# Fitting a minibinder to the strands of Imm1

This site on the immunity protein Imm1, from Pseudonocardiaceae, posed a problem of mixed chemistry. Its strands and loops set acidic and basic side chains among aromatic rings and exposed backbone. A binder covering such a surface displaces water, and must repay that cost with well-placed polar partners and a close nonpolar fit.

Target sequence, possibly one domain of the protein: MGDIRIRSWHGQKADSEVVEGASESQLRDAIDALDNKVTTEVTVDQADGSYLSIGGGAGRYHVSYGNSEDEYFTLQDESRSGGEEKLVTGGQLGVFDAASVVGKSLAVRAAATFLESGRLDDSLTWKES

Starting minibinder, 91 residues: MERFELDLASDDVSVLRQEGVDADGNPVTVYAIEEETEEGTYYYVLRVDAEGNVVEASSIYAPHPPSKAARRAFFRLAREFGYNPDARPVR

A model of the two together, with the target as the first chain:
């Protein structure tokens, strides 16, 4: 059972919203709120200390996972290989490999699996960093 | 407005620093700092503007020996402040 934190930056001022024991519907609403400008970070936390972060928004997302074993993985869409994408994550603009920027259906699928099970969806492609 | 002051040359301090811009193009720098003490480890995450003012800060204390969970929480916190190890700077 996971918690969701939704993070917004209004200029240099941050706001956070926390949804404890979030439902999949609440998760989808949080991802829908990501706009690649003001609200650019949604984090799903599990009790074992693992987390999944969704950054960006408005159709382009960066999804990453971290755990207590110091492992860090980023969701890949290999059909997008070659090139770069600009994306706002955590309120900071960055340049990402295009393969590390995914569409909404993959982001929701990965996040929903992690929210429910605390695990990564093994049918998706993850890159260790 | 608080100004950022830290002795980054100290042997007991390790610093990750990510210079960048926010969504509006304003310069921001995220510092993720690990300070080792005799009692434990302090983790600090700071967001600093172009003038050196700390606009947001948070910290985690982990007594010795620090758990792997504490280090993970540190990187999760850094991500919330804008640190992203997959991101390259905008030119």
């Amino acid at each position: 059972m996971g918690d969701i934190r939704i993070r917004s930056w209004h200029g240099q001022k941050a706001d956070s919203e926390v949804v404890e024991g979030a439902s999949e519907s609440q998760l989808r609403d949080a991802i829908d709120a990501l706009d690649n400008k003001v609200t650019t970070e949604v984090t799903v936390d599990q009790a074992d200390g693992s987390y999944l972060s969704i950054g960006g928004g408005a159709g382009r997302y960066h999804v990453s996972y971290g755990n207590s074993e110091d492992e860090y993985f980023t969701l890949q869409d290999e059909s997008r290989s070659g090139g770069e994408e600009k994306l706002v994550t955590g309120g900071q603009l960055g340049v990402f490999d295009a393969a590390s920027v995914v569409g909404k259906s993959l982001a929701v699928r990965a996040a929903a699996t992690f929210l429910e099970s605390g695990r990564l969806d093994d049918s998706l492609t993850w890159k260790e960093s | 407005m608080e100004r950022f002051e830290l002795d980054l040359a100290s042997d007991d301090v390790s610093v990750l620093r990510q210079e960048g811009v926010d969504a509006d193009g304003n310069p921001v720098t995220v510092y993720a700092i690990e300070e080792e003490t005799e009692e434990g480890t302090y983790y600090y995450v700071l967001r600093v503007d172009a003038e050196g003012n700390v606009v947001e800060a948070s910290s985690i204390y982990a007594p010795h020996p620090p758990s792997k969970a504490a280090r993970r929480a540190f990187f999760r916190l850094a991500r919330e402040f804008g640190y992203n190890p997959d991101a390259r700077p905008v030119r």

Every structure and binding effect described here was computed, not measured. Each variant was built from, and compared with, the best design so far, called the working design. All replacements were in the binder.

## 1. D22E

Binder D22, on the first strand, hydrogen-bonded to target Q12. Lengthening it to glutamate left predicted binding about the same, so D22 stayed. E22 only grazed Q12 and its surroundings, which suggested that the original bond was dispensable.

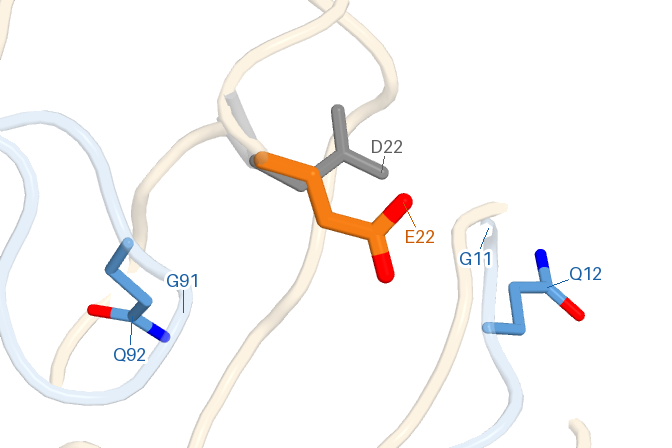
D22E near target G11, Q12, G91 and Q92, with the old side chain gray, the new one orange and the target's residues blue. Each close-up shows one of several predicted models, with close polar atoms joined by dashes; the text goes by what most predictions agree on, which may be fewer bonds.

## 2. E56S/E80Q/N84S

Strand residue E56 formed a salt bridge with target R7 and lay against W9. Helix residue E80 paired with target R5, while loop residue N84 hydrogen-bonded to target T89 and touched F96.

The variant ranked worse. S56 and Q80 still touched the target but lacked the charge to pair with its arginines, and S84 hardly reached its partners. Any of these losses could have contributed.

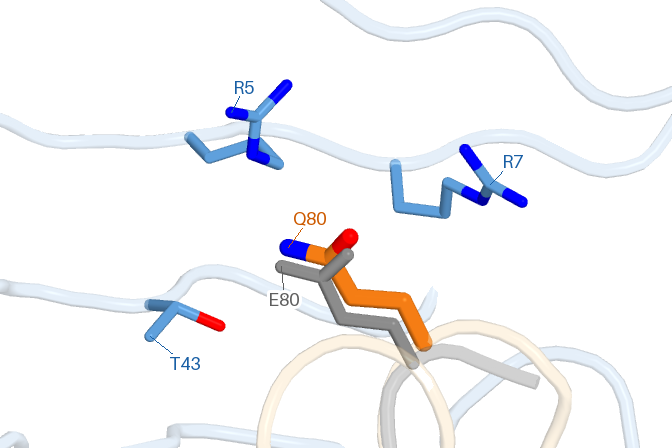
E80Q beside target R5, R7 and T43.

## 3. G20A/F75R/R88E

Binder G20 and F75 only brushed target Q92 and D70, respectively. R88, in the terminal loop, formed salt bridges with target E84 and D97 and bonded to the V95 backbone.

This combination was predicted to diminish binding sharply. A20 met target Q92 and R75 paired with D70, but E88 retained only the backbone bond. Placing an acid beside the target's acids was a plausible cause, though not an isolated one.

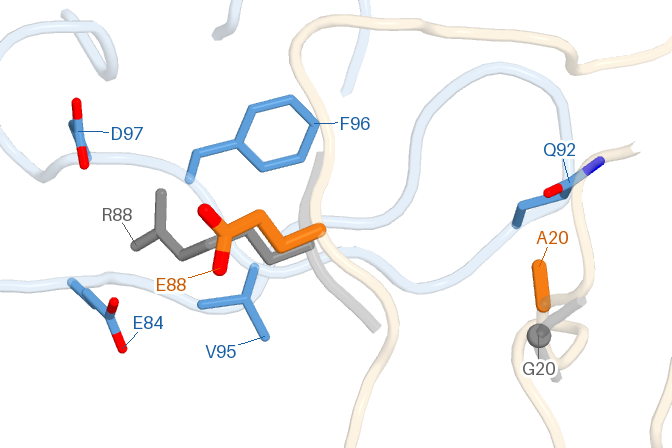
R88E and G20A with target E84, Q92, V95, F96 and D97.

## 4. A23E/F75L/V90A

Binder A23 rested against target K37 and V88, F75 skimmed D70, and V90 lay on L93 and G94. Together the replacements were expected to hurt considerably.

E23 formed no salt bridge with target K37 and lost alanine's close fit. A90 kept only target L93, while L75 remained peripheral. Poorer nonpolar packing at 23 or 90 may have been responsible.

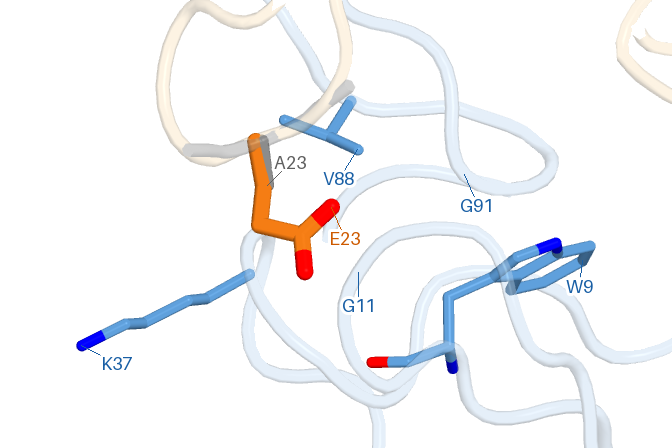
A23E among target W9, G11, K37, V88 and G91.

## 5. V30Q/D86L/R88E

Binder V30 was marginally in touch with target Q92. D86 hydrogen-bonded to target H62 and T74 beside Y72 and F96, and R88 paired with target E84 and D97.

The set was computed to be strongly unfavorable. Q30 stayed marginal, L86 touched only target Y72, and E88 again lost the salt bridges. Leucine's side chain cannot accept hydrogen bonds, so the loop probably suffered at 86, 88 or both.

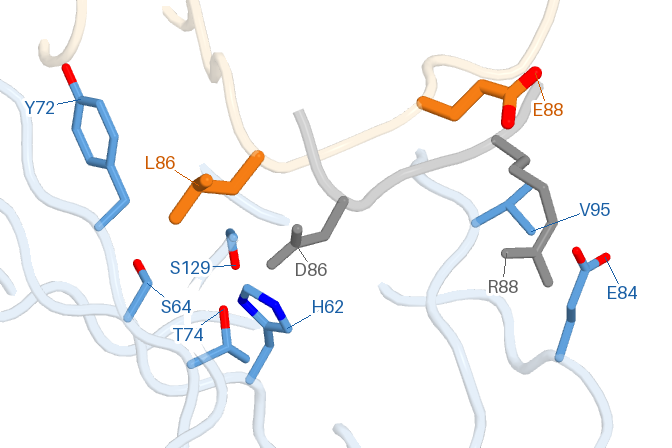
D86L and R88E with target H62, Y72, T74, E84 and V95.

## 6. A23I/V30A/R79K

Binder A23 touched target K37 and V88, and V30 grazed Q92. From the helix, R79 formed a salt bridge with target E41, lay against S53 and hydrogen-bonded to H62 and S64.

These replacements were predicted to diminish binding. I23 kept alanine's partners, A30 made little contact, and K79 retained only the bond to target S64. Binder V28 also lost its backbone bond to target Q92. The contacts did not single out a cause.

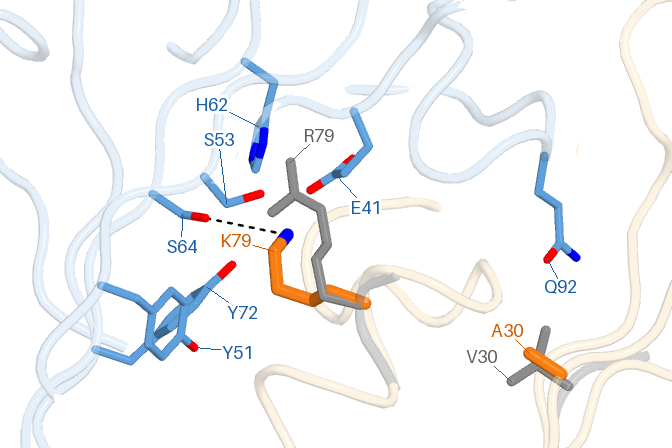
R79K and V30A with target E41, S53, H62, S64 and Q92.

## 7. V21I

Binder V21 met target L93 through both a backbone hydrogen bond and side-chain packing. Isoleucine ranked about level with valine and was not adopted. It preserved the same interactions, presumably because both side chains are nonpolar, branched near the backbone and comfortable in a strand.

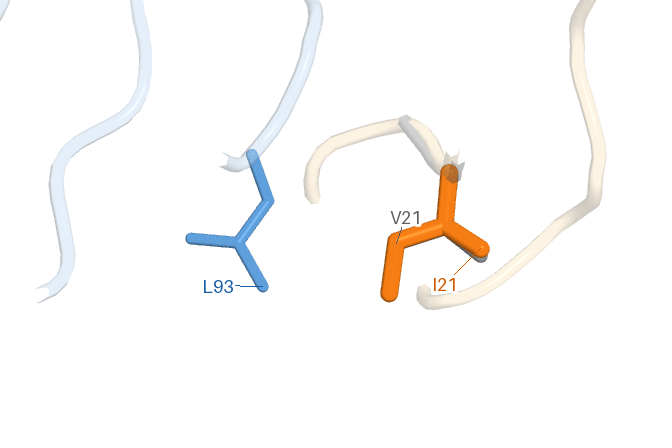
V21I against target L93.

## 8. N84G

Binder N84 hydrogen-bonded to target T89 and leaned on F96. Removing its side chain was predicted to diminish binding greatly.

G84 made no lasting contact with the target. This lone replacement showed that the position mattered, probably through the asparagine's contacts and perhaps also because glycine loosened the loop.

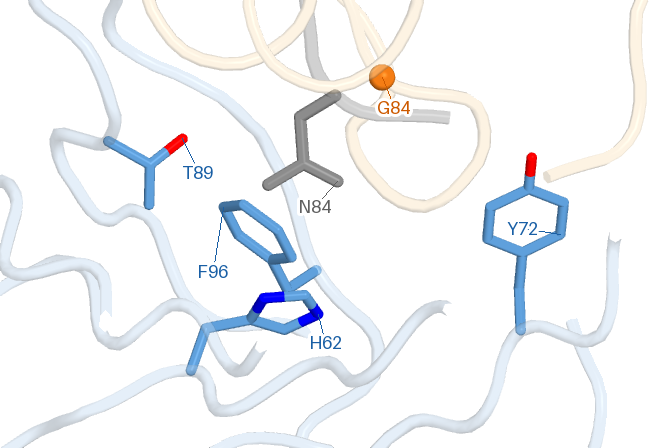
N84G near target H62, Y72, T89 and F96.

## 9. R71L/R76K/P89I

On the helix, R71 paired with target D70. R76 paired with target D45 and touched T43 and Y51, but lay near the like charge of R5. Loop residue P89 skimmed target V95.

The variant ranked better and became the working design, carrying all three replacements forward. K76 kept target D45 and Y51, L71 scarcely reached D70, and I89 had no stable contact. Elsewhere, binder A69 gained a backbone bond to target S68, and binder D49 met Q12. The helix may have settled more favorably, but no single replacement could be credited.

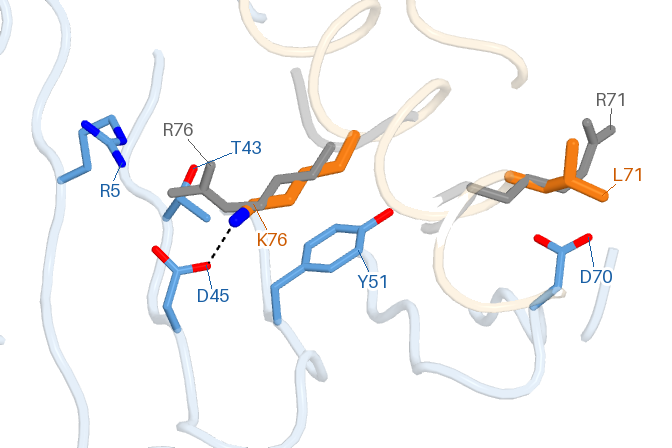
R76K and R71L with target R5, T43, D45, Y51 and D70.

## 10. R79M

In the working design, R79 formed a salt bridge with target E41 and a hydrogen bond with S64. Methionine here was predicted to boost binding, and it was kept.

M79 gave up those polar contacts and lay against target Y72, while binder R72 gained a bond to the backbone of target D70. A flexible nonpolar chain probably suited the tyrosine ring and avoided the cost of stripping water from a charge. A salt bridge need not be a position's best option.

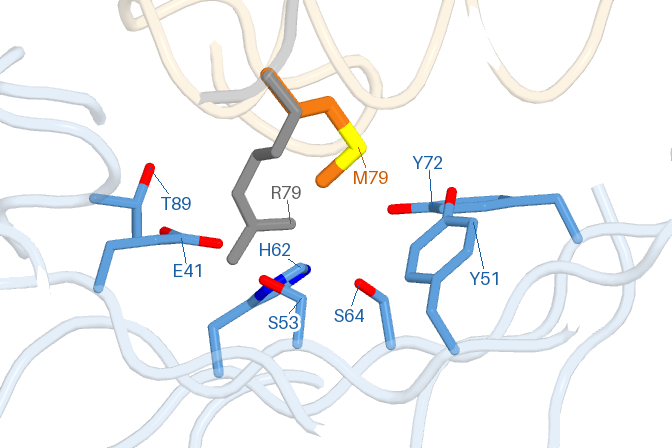
R79M among target E41, Y51, S64 and Y72.

## 11. A87M

Binder A87 sat against target G94 and F96. Enlarging it to methionine was expected to hurt badly.

M87 reached further, adding target Q92 and L93, yet binder A69 lost its backbone bond to target S68. The extra bulk may have shifted the binder's seating, so a wider reach did not mean a better fit.

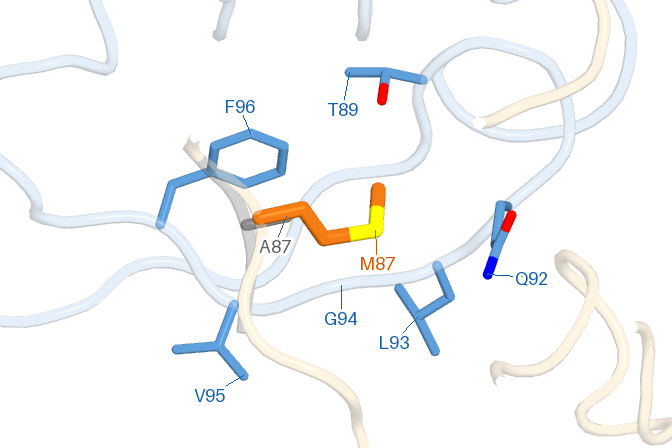
A87M beside target Q92, L93, G94 and F96.

## 12. D22L/E56R/D86E

Binder D22 now only brushed target G91, Q92 and L93. E56 paired with target R7 beside W9, and D86 hydrogen-bonded to target H62, Y72 and T74.

This variant ranked far worse, and its placement on the target was too uncertain to assign contacts. Repulsion between R56 and target R7, or an overlong acid at 86, were possible explanations only.

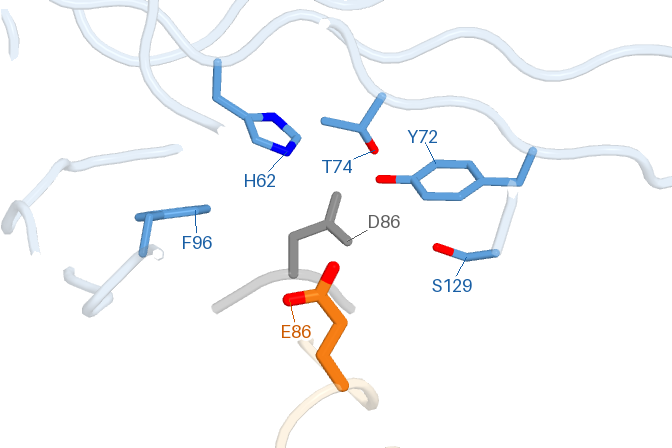
D86E, laid onto the earlier design's pose, with target H62, Y72, T74 and F96.

## 13. G20F/G82R/N84K

Binder G20 grazed target Q92, G82 shared a backbone hydrogen bond with target G90, and N84 engaged T89 and F96.

The trio was computed to be highly unfavorable, and no reliable binding arrangement emerged. Large side chains in place of glycines might have clashed or distorted the backbone, and lysine might not have reproduced asparagine's bond.

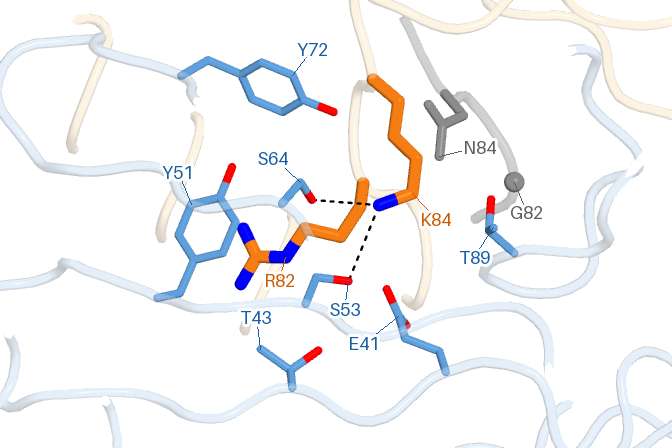
N84K and G82R with target E41, Y51, S64, Y72 and T89.

## 14. V55I/E56F/A69L

Binder V55 touched target W9 and Q12, E56 paired with R7 beside W9, and A69 lay backbone to backbone with target S68.

A steep drop in binding was predicted. I55 kept only target Q12, F56 met W9 and A14 but lost the salt bridge, and L69 lost the backbone bond. Added nonpolar bulk apparently failed to repay the polar contacts, though individual effects were unresolved.

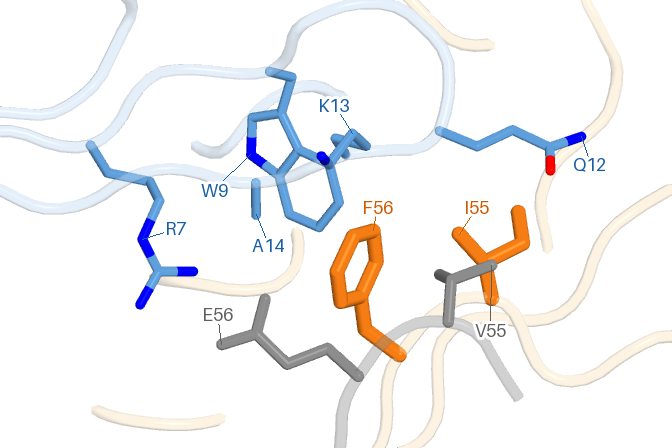
E56F and V55I with target R7, W9, Q12 and A14.

## 15. V15A/Q18R/K76R

Binder V15 had no persistent target contact, Q18 hydrogen-bonded to target Q92, and K76 paired with target D45 beside Y51 and R5.

The result ranked much worse, with no dependable model of the complex. Arginine at 76 had been accommodated in the starting design, so its return was not an obvious explanation, and the cause remained open.

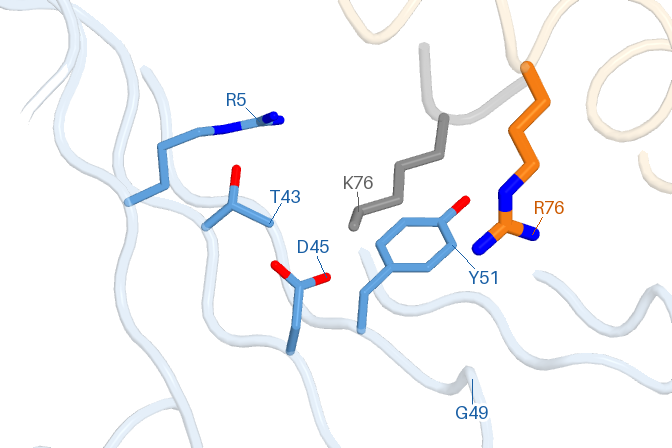
K76R near target R5, T43, D45 and Y51.

## 16. R88N

Binder R88 paired with target E84 and D97, lay against V95 and bonded to its backbone. Asparagine alone was expected to hurt severely.

N88 kept just the backbone bond, and some distant contacts also slipped. As with glutamate earlier, that bond seemed insufficient without a long, positive side chain reaching the target's acids.

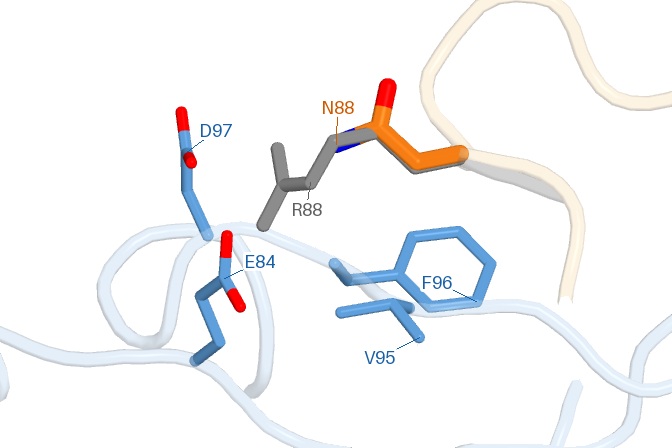
R88N with target E84, V95, F96 and D97.

## 17. A87I

Binder A87, resting on target G94 and F96, was replaced with branched isoleucine. This was computed to be very unfavorable.

I87 touched the same residues, but binder A69 again lost its bond to target S68. Together with the methionine variant, this suggested that the snug position had little room beyond a methyl group.

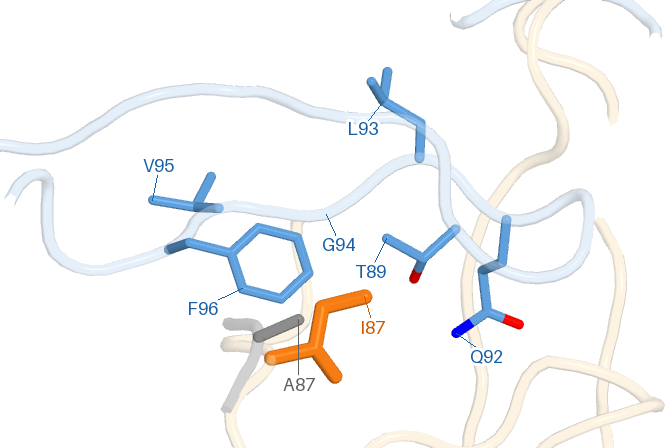
A87I beside target G94, V95 and F96.

## 18. I89V

Binder I89 made only glancing contact with target Q92. Shortening it to valine had no appreciable predicted effect, and isoleucine was retained. V89 was equally peripheral, which likely explained the indifference.

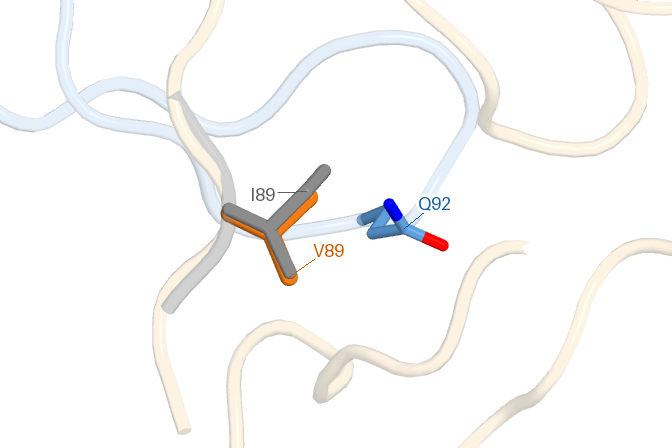
I89V near target Q92.

## The final design and what the predictions favor

The best design carried R71L/R76K/R79M/P89I. It ranked far better than the start, and its interface was predicted with confidence.

Final sequence: MERFELDLASDDVSVLRQEGVDADGNPVTVYAIEEETEEGTYYYVLRVDAEGNVVEASSIYAPHPPSKAALRAFFKLAMEFGYNPDARIVR

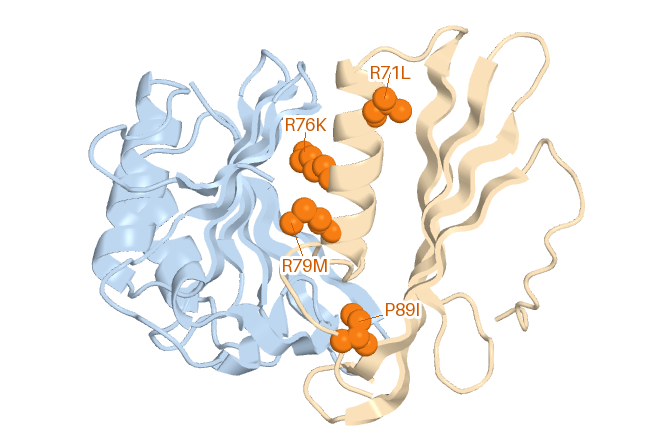
The whole final complex, with the target pale blue, the binder pale orange and side chains that differ from the start as orange spheres.

The predictions pointed most clearly to the binder's terminal loop. Single replacements supported asparagine at 84 for target T89 and F96, small alanine at 87 against G94 and F96, and arginine at 88 for target E84 and D97. Aspartate at 86, bonding to target H62, Y72 and T74, also appeared valuable, as did binder G82 and V90, although these were changed only in combinations.

On the helix, the predictions favored methionine at 79 against target Y72. The best design also placed K76 by target D45, R72 by target D70, E80 by target R5 and A69 against target S68, none tested alone. On the strands, valine or isoleucine at 21 suited target L93, and an acid at 56 appeared to suit target R7. Positions 22 and 89 tolerated conservative changes.

The predictions argued against bulk at 87, glycine at 84 and loss of positive charge at 88. More tentatively, they discouraged large residues at 69 and 82 and removal of the acids at 56 and 86. Overall, they favored matched charges, room for backbone hydrogen bonds, and nonpolar side chains sized to the available space.